A histidine in a loop just past the end of a helix marked this site on the chaperone protein DnaJ from Trichinella pseudospiralis. It belongs to the HPD motif, through which J domains stimulate Hsp70. Beside the loop lay a helical surface of aromatic and charged side chains, and the binder was an 89-residue minibinder that faced the site with two helices.

Target sequence: MTALLSISRSYNNSTPETYYDVLGVSKDASMQEIKEAYFALSKKYHPDLNKIDQPSGIYFKRIAEAYSVLGKPESKNTYDFSLNQALPTVVSK

Starting binder: QQEEEEEEEEAEEIRLIERIMFLKEWIRSLKRMIKEVEERLERVEGDPEKQRKAKELLELLQLMKGIHEDLLEEAIEELAERRAEREQQ

Backbone model:
């Protein structure tokens, strides 16, 4: 199991970071866990604590984009489908 | 048994109310930031690069505001549902 998961290390071999990685949750996360992760991240990067023009603004964009997809069942299912297709393509020639 | 369920229900309602207050404050903060960026756009009309960056920032803030507004609506609806269920008891 662990020996075949080099693709799961998103920063390794230029493997793209997933929206799950952005929110810091498992691919098996429930809709509630995804929502709670968004709340936790939004509290951490509160506008009054981080100027929006700084690198923290980049994190806001990534977090918001991730939740805009994962926070809705239909878009999450579409995303999961495309993610599974990308994984077989990466390892096969 | 029954007292434990009522305590859990009250605790869940309190957490929901706190979330609603948090979301409202976040939305107010985002509205203030959006207004500031809109004013920035007026000041940089002669600078295409600064205009582009300000527009990107405005789009981000509007996206976050929309997400928080959707979450607030969901939380308010959930609170109303919990209270309606109690009245049926």
């Amino acid at each position: 199991m662990t020996a075949l998961l080099s693709i799961s290390r998103s920063y390794n071999n230029s493997t793209p970071e997933t929206y799950y990685d952005v929110l810091g949750v498992s691919k098996d996360a429930s809709m509630q866990e995804i929502k709670e992760a968004y709340f936790a991240l939004s509290k951490k990067y509160h506008p009054d604590l981080n100027k929006i023009d700084q690198p923290s603004g980049i994190y806001f964009k990534r977090i918001a984009e991730a939740y805009s997809v994962l926070g809705k069942p239909e878009s999450k299912n579409t995303y999961d489908f495309s993610l599974n297709q990308a994984l077989p393509t990466v390892v096969s020639k | 048994q029954q007292e434990e369920e009522e305590e859990e229900e009250e605790a869940e309602e309190i957490r929901l109310i706190e979330r609603i207050m948090f979301l409202k404050e976040w939305i107010r903060s985002l509205k203030r930031m959006i207004k500031e960026v809109e004013e920035r756009l007026e000041r940089v009309e002669g600078d295409p690069e600064k205009q582009r960056k300000a527009k990107e920032l405005l789009e981000l803030l509007q996206l976050m505001k929309g997400i928080h507004e959707d979450l607030l609506e969901e939380a308010i609806e959930e609170l109303a549902e919990r209270r309606a269920e109690r009245e049926q008891q």

Every structure and every effect on binding described here was predicted by computation, not measured.

## Step 1: F22W+M33Y

On the binder's first helix, F22 rested against target K43, and M33 against target P47. The binder bearing both replacements was predicted to outperform the starting design and became the incumbent. W22 reached target F39 as well as K43, while Y33 lay along target L49, N50 and I52. The larger rings may have buried more surface, though neither was tested alone.

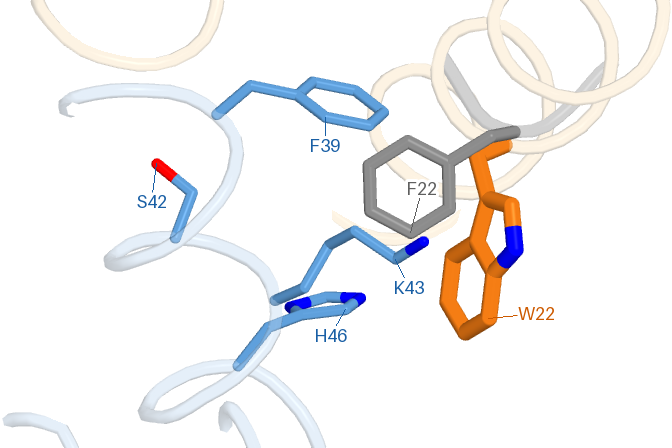
F22W beside target F39, S42, K43 and H46, with the old side chain gray, the new one orange and target residues blue. The close-ups each come from a single predicted structure, whose polar contacts are dashed; a bond that most other predictions lack is treated as absent in the text.

## Step 2: Y33F+L57A+L60W

Y33 lay on the target's loop, while on the second helix L57 touched target D53 and L60 touched target I52 and K61. The combined change decreased predicted affinity and was dropped. F33 lost target N50, A57 had no steady partner, and W60 traded target I52 for E65. A looser hold on the loop was a plausible cause.

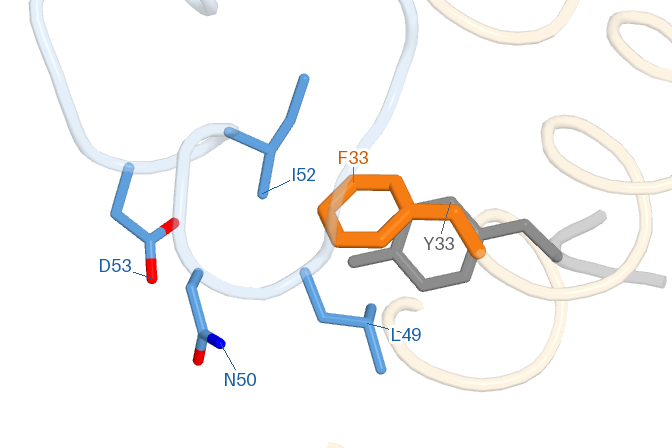
Y33F beside target L49, N50, I52 and D53.

## Step 3: E36I

The binder's E36, on the first helix, made no lasting contact with the target. Its replacement seemed not to matter for predicted binding, and the incumbent stayed. I36 found no partner either, which probably explained why losing the charge made little difference.

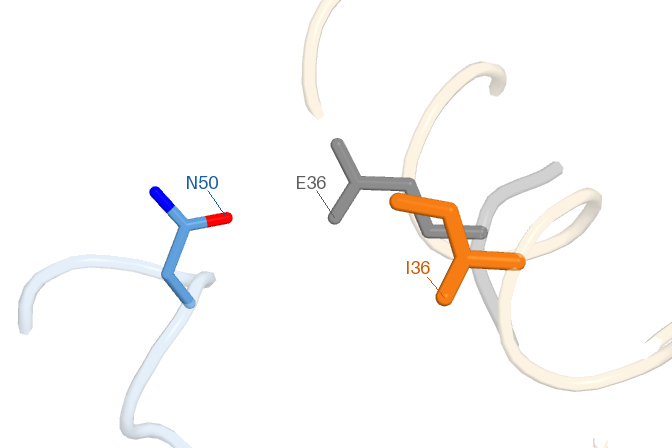
E36I with target N50.

## Step 4: S29I+L61R+E74G

Binder S29 and L61 only grazed target L49 and I52, respectively, while E74 formed a salt bridge with target K35. Predicted affinity was severely compromised, and the set was discarded. R61 hydrogen-bonded to the backbone of target L49, but I29 and G74 held nothing, and binder R40 lost its salt bridge to target D53. The missing charge pairs, or a helix-weakening glycine, could have been responsible.

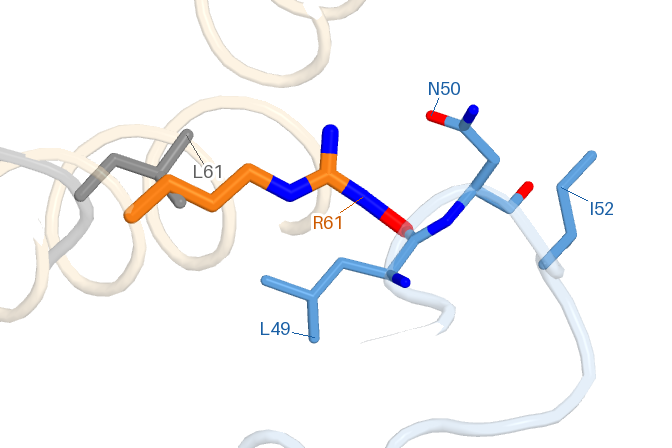
L61R beside target L49, N50 and I52.

## Step 5: L60Q+L63E

L60 sat against target I52 and K61, and L63, a turn further along, against target A64 and E65. The variant behaved in the model as a much weaker binder than the incumbent. Q60 gained a hydrogen bond to target K61, but E63 came away from the surface. A carboxylate likely suited neither the target's nonpolar A64 nor its acidic E65, although Q60 may have shared the blame.

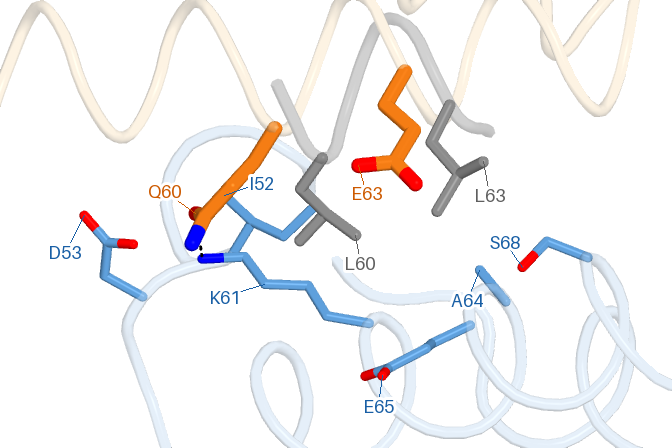
L60Q+L63E among target I52, D53, K61, A64, E65 and S68.

## Step 6: Y33E

Y33 covered target L49, N50 and I52. The binder bearing Y33E was predicted to perform like the incumbent, so tyrosine stayed. E33 kept only target L49, and elsewhere binder D70 gained a salt bridge to target K72. Either the ring's extra contacts were worth little or the new charge pair offset their loss.

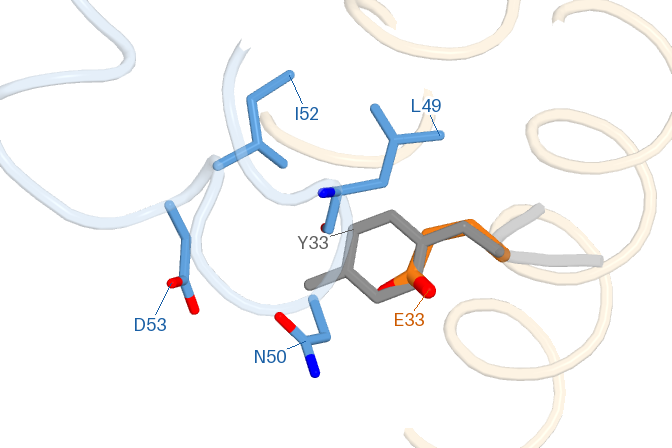
Y33E beside target L49, N50, I52 and D53.

## Step 7: R40L+L63F+L71V

R40 paired with target D53, L63 touched target A64 and E65, and L71 nestled among target K35, Y38 and Y67. The replacements sharply decreased predicted affinity relative to the incumbent. The binder could not be placed reliably on the target, so there were no new contacts to explain the result.

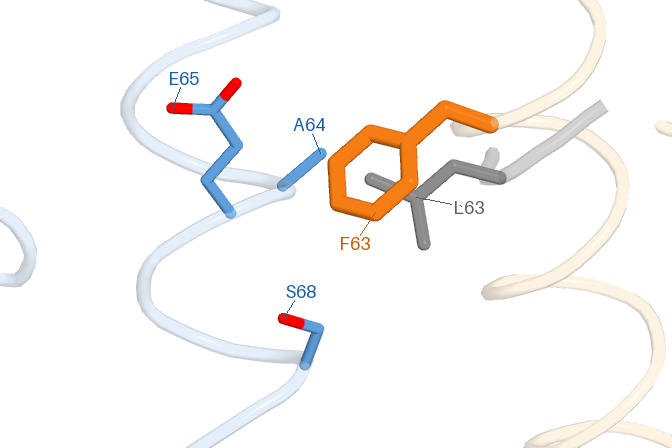
L63F with target A64, E65 and S68.

## Step 8: L63Q

L63, the binder's cover for target A64 and E65, was here replaced alone. The change seemed to hurt predicted binding badly and was not kept. Q63 left both residues and hydrogen-bonded to target S68. That bond apparently could not repay the lost nonpolar contact, perhaps because water already serves a surface serine well.

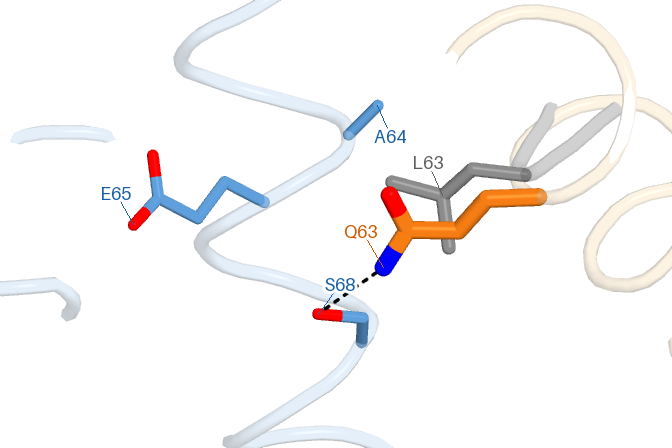
L63Q beside target A64, E65 and S68.

## Step 9: L63V

The same leucine over target A64 and E65 became a shorter, still nonpolar residue. Computed affinity was compromised, and the incumbent stood. V63 merely brushed target S68. Hydrophobic character alone seemed insufficient, probably because valine lacks leucine's reach and is less comfortable in a helix.

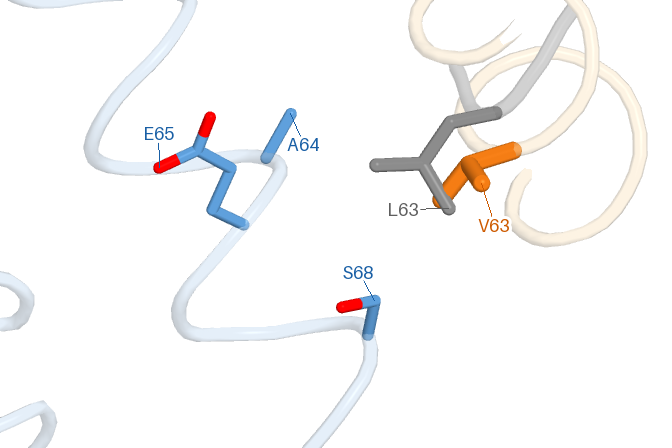
L63V beside target A64, E65 and S68.

## Step 10: W22Q+L71Y

W22 leaned on target F39 and K43, and L71 on target K35, Y38 and Y67. This variant was modelled as a far poorer binder than the incumbent. Q22 made no steady contact. Y71 hydrogen-bonded to the backbone of target K35 and exchanged target Y67 for F39, while the distant bridge from binder R40 to target D53 disappeared. Losing the indole, or tilting the binder with a bulky tyrosine, might each have contributed.

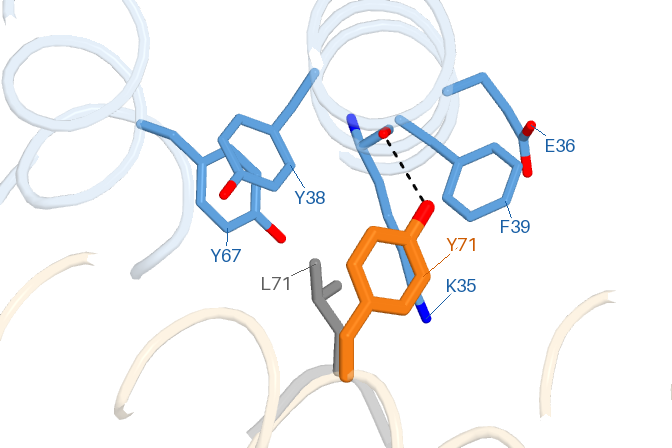
L71Y among target K35, E36, Y38, F39 and Y67.

## Step 11: L30M+R40Q+L63V

L30 touched target L49, R40 paired with target D53, and L63 covered target A64 and E65. The binder bearing these replacements underperformed the incumbent in the prediction. M30 moved to target P47, while Q40 and V63 had no stable partners. Binder S29 gained a hydrogen bond to target D48, but binder E25 also came near that like charge. Since L63V had been unfavorable alone, it may have accounted for much of the decline.

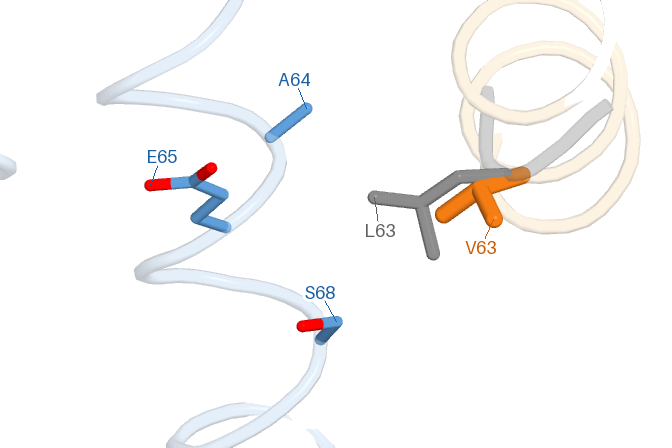
L63V, one replacement of this set, with target A64, E65 and S68.

## Step 12: L60I+L71Q

L60 contacted target I52 and K61, and L71 filled the space by target K35, Y38 and Y67. Together the changes greatly decreased expected affinity and were dropped. I60 lay against target F60 and K61, and Q71 retained only target Y38. A polar amide was probably a poor match for that aromatic patch, though its effect was not isolated.

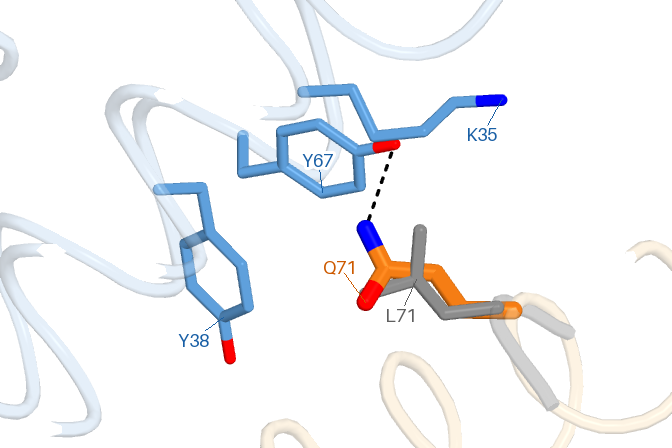
L71Q beside target K35, Y38 and Y67.

## Step 13: L63Y

An aromatic ring took the place of the leucine facing target A64 and E65. It appeared to harm modelled binding severely, and leucine stayed. Y63 rested on target S68 and hydrogen-bonded to it, giving up the former contacts. Taken with glutamine and valine, this suggested that the spot required both leucine's shape and its nonpolar surface.

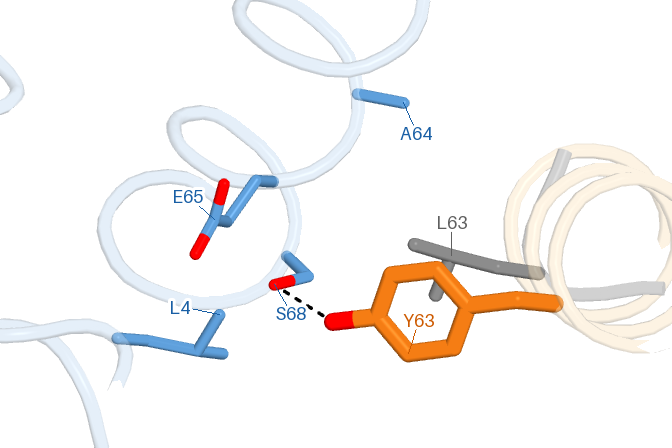
L63Y with target L4, A64, E65 and S68.

## Step 14: Y33Q+R40G+D70Y

Y33 lay on target L49, N50 and I52, R40 bridged to target D53, and D70 skimmed target K72. Predicted affinity fell far below the incumbent's. No dependable bound arrangement emerged, leaving the cause open. Position 33 had tolerated glutamate, so suspicion fell more on the other replacements, including a glycine within a helix.

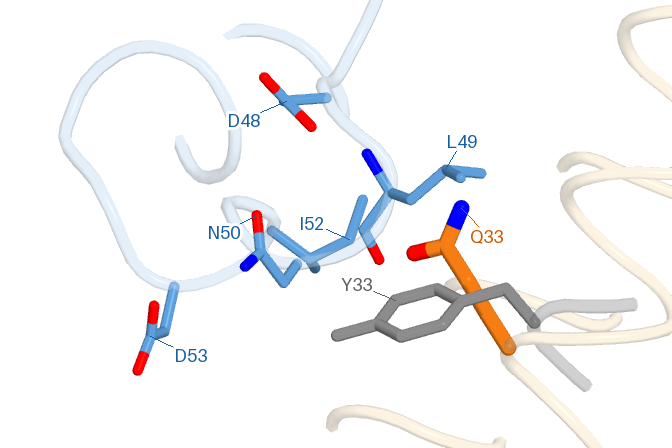
Y33Q with target D48, L49, N50, I52 and D53.

## Step 15: W26S

W26, on the first helix, pressed against target S42, H46 and F60 and hydrogen-bonded to H46, the motif's histidine. The variant behaved in the prediction as a greatly improved binder and became the incumbent. S26 kept both the contact and the hydrogen bond with target H46. Binder H68 regained a hydrogen bond to target Y38, and binder L57 shifted from target D53 to I52. The tryptophan may have propped the helices away from the surface, whereas serine served the histidine with much less bulk.

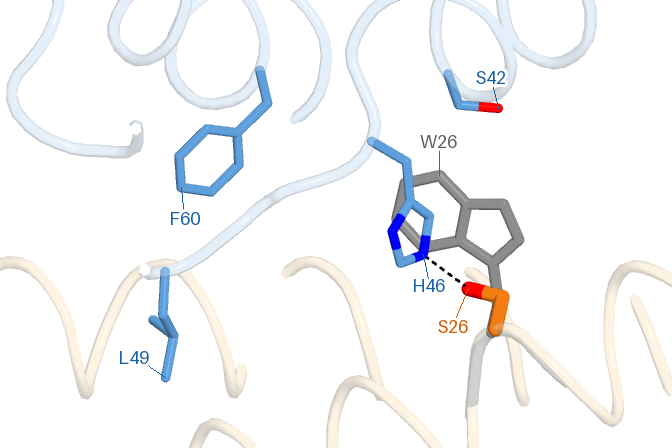
W26S beside target S42, H46, L49 and F60.

## Step 16: L60M+H68N+A75V

In the new incumbent, L60 touched target F60 and K61, H68 lay against target Y38 and hydrogen-bonded to it, and A75 had no steady contact. The binder bearing all three replacements was predicted to outperform the incumbent and succeeded it. M60 kept the same partners, N68 kept just the hydrogen bond, and V75 remained off the target, while binder L57 gained target F60. Flexible methionine and compact asparagine may have eased the fit, but the contacts did not single out a cause.

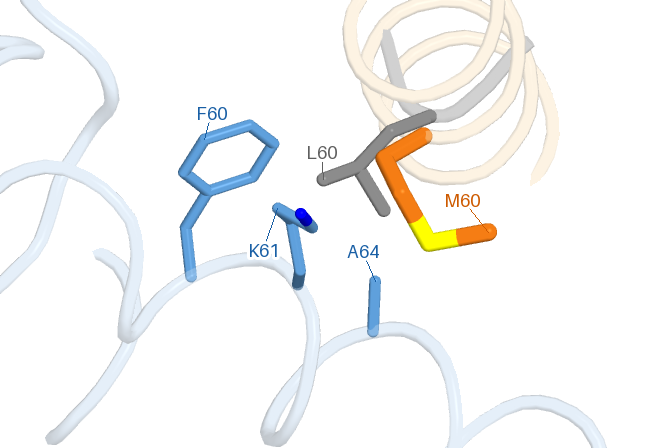
L60M beside target F60, K61 and A64.

## The resulting binder

The best design carried F22W+W26S+M33Y+L60M+H68N+A75V. It was predicted to bind far better than the starting design, with a confidently modelled interface.

Final binder: QQEEEEEEEEAEEIRLIERIMWLKESIRSLKRYIKEVEERLERVEGDPEKQRKAKELLEMLQLMKGINEDLLEEVIEELAERRAEREQQ

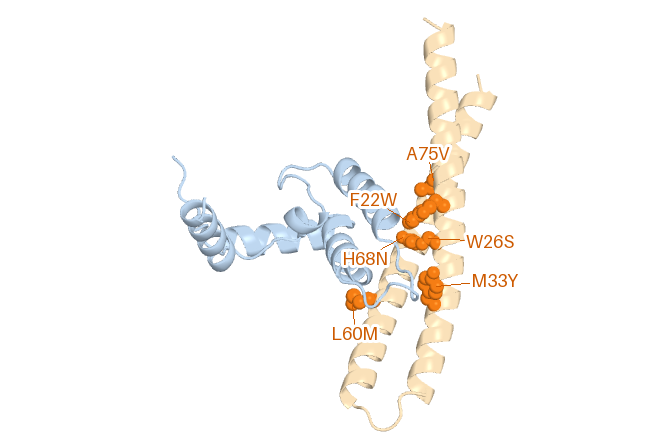
The whole final complex, with the target pale blue, the binder pale orange and side chains that differ from the start as orange spheres.

## What the predictions favored

Along the binder's second helix, the predictions favored a stripe of medium-sized nonpolar side chains: L57 and M60 by target F60, L63 over target A64, and L71 among target Y38, F39 and Y67. Binder M64 and I67 completed the stripe but were never varied. Leucine at 63 had the firmest support, since every single replacement there lowered predicted affinity, while the case for L71 rested on combined changes. Polar contacts flanked the stripe, with binder N68 hydrogen-bonded to target Y38 and binder E74 paired with target K35.

On the first helix, the favored design had a large aromatic at 22 against target F39 and K43, an untested salt bridge from R19 to target E36, and, most clearly, a small hydrogen-bonding residue at 26 facing target H46. Binder positions 33 and 36 each tolerated a very different side chain. The predictions argued against tryptophan at 26 and against polar, shorter or aromatic residues at 63, even when these added a hydrogen bond. Less certainly, they also argued against replacing L71, putting glycine in the helices or removing salt bridges at the edge of the site.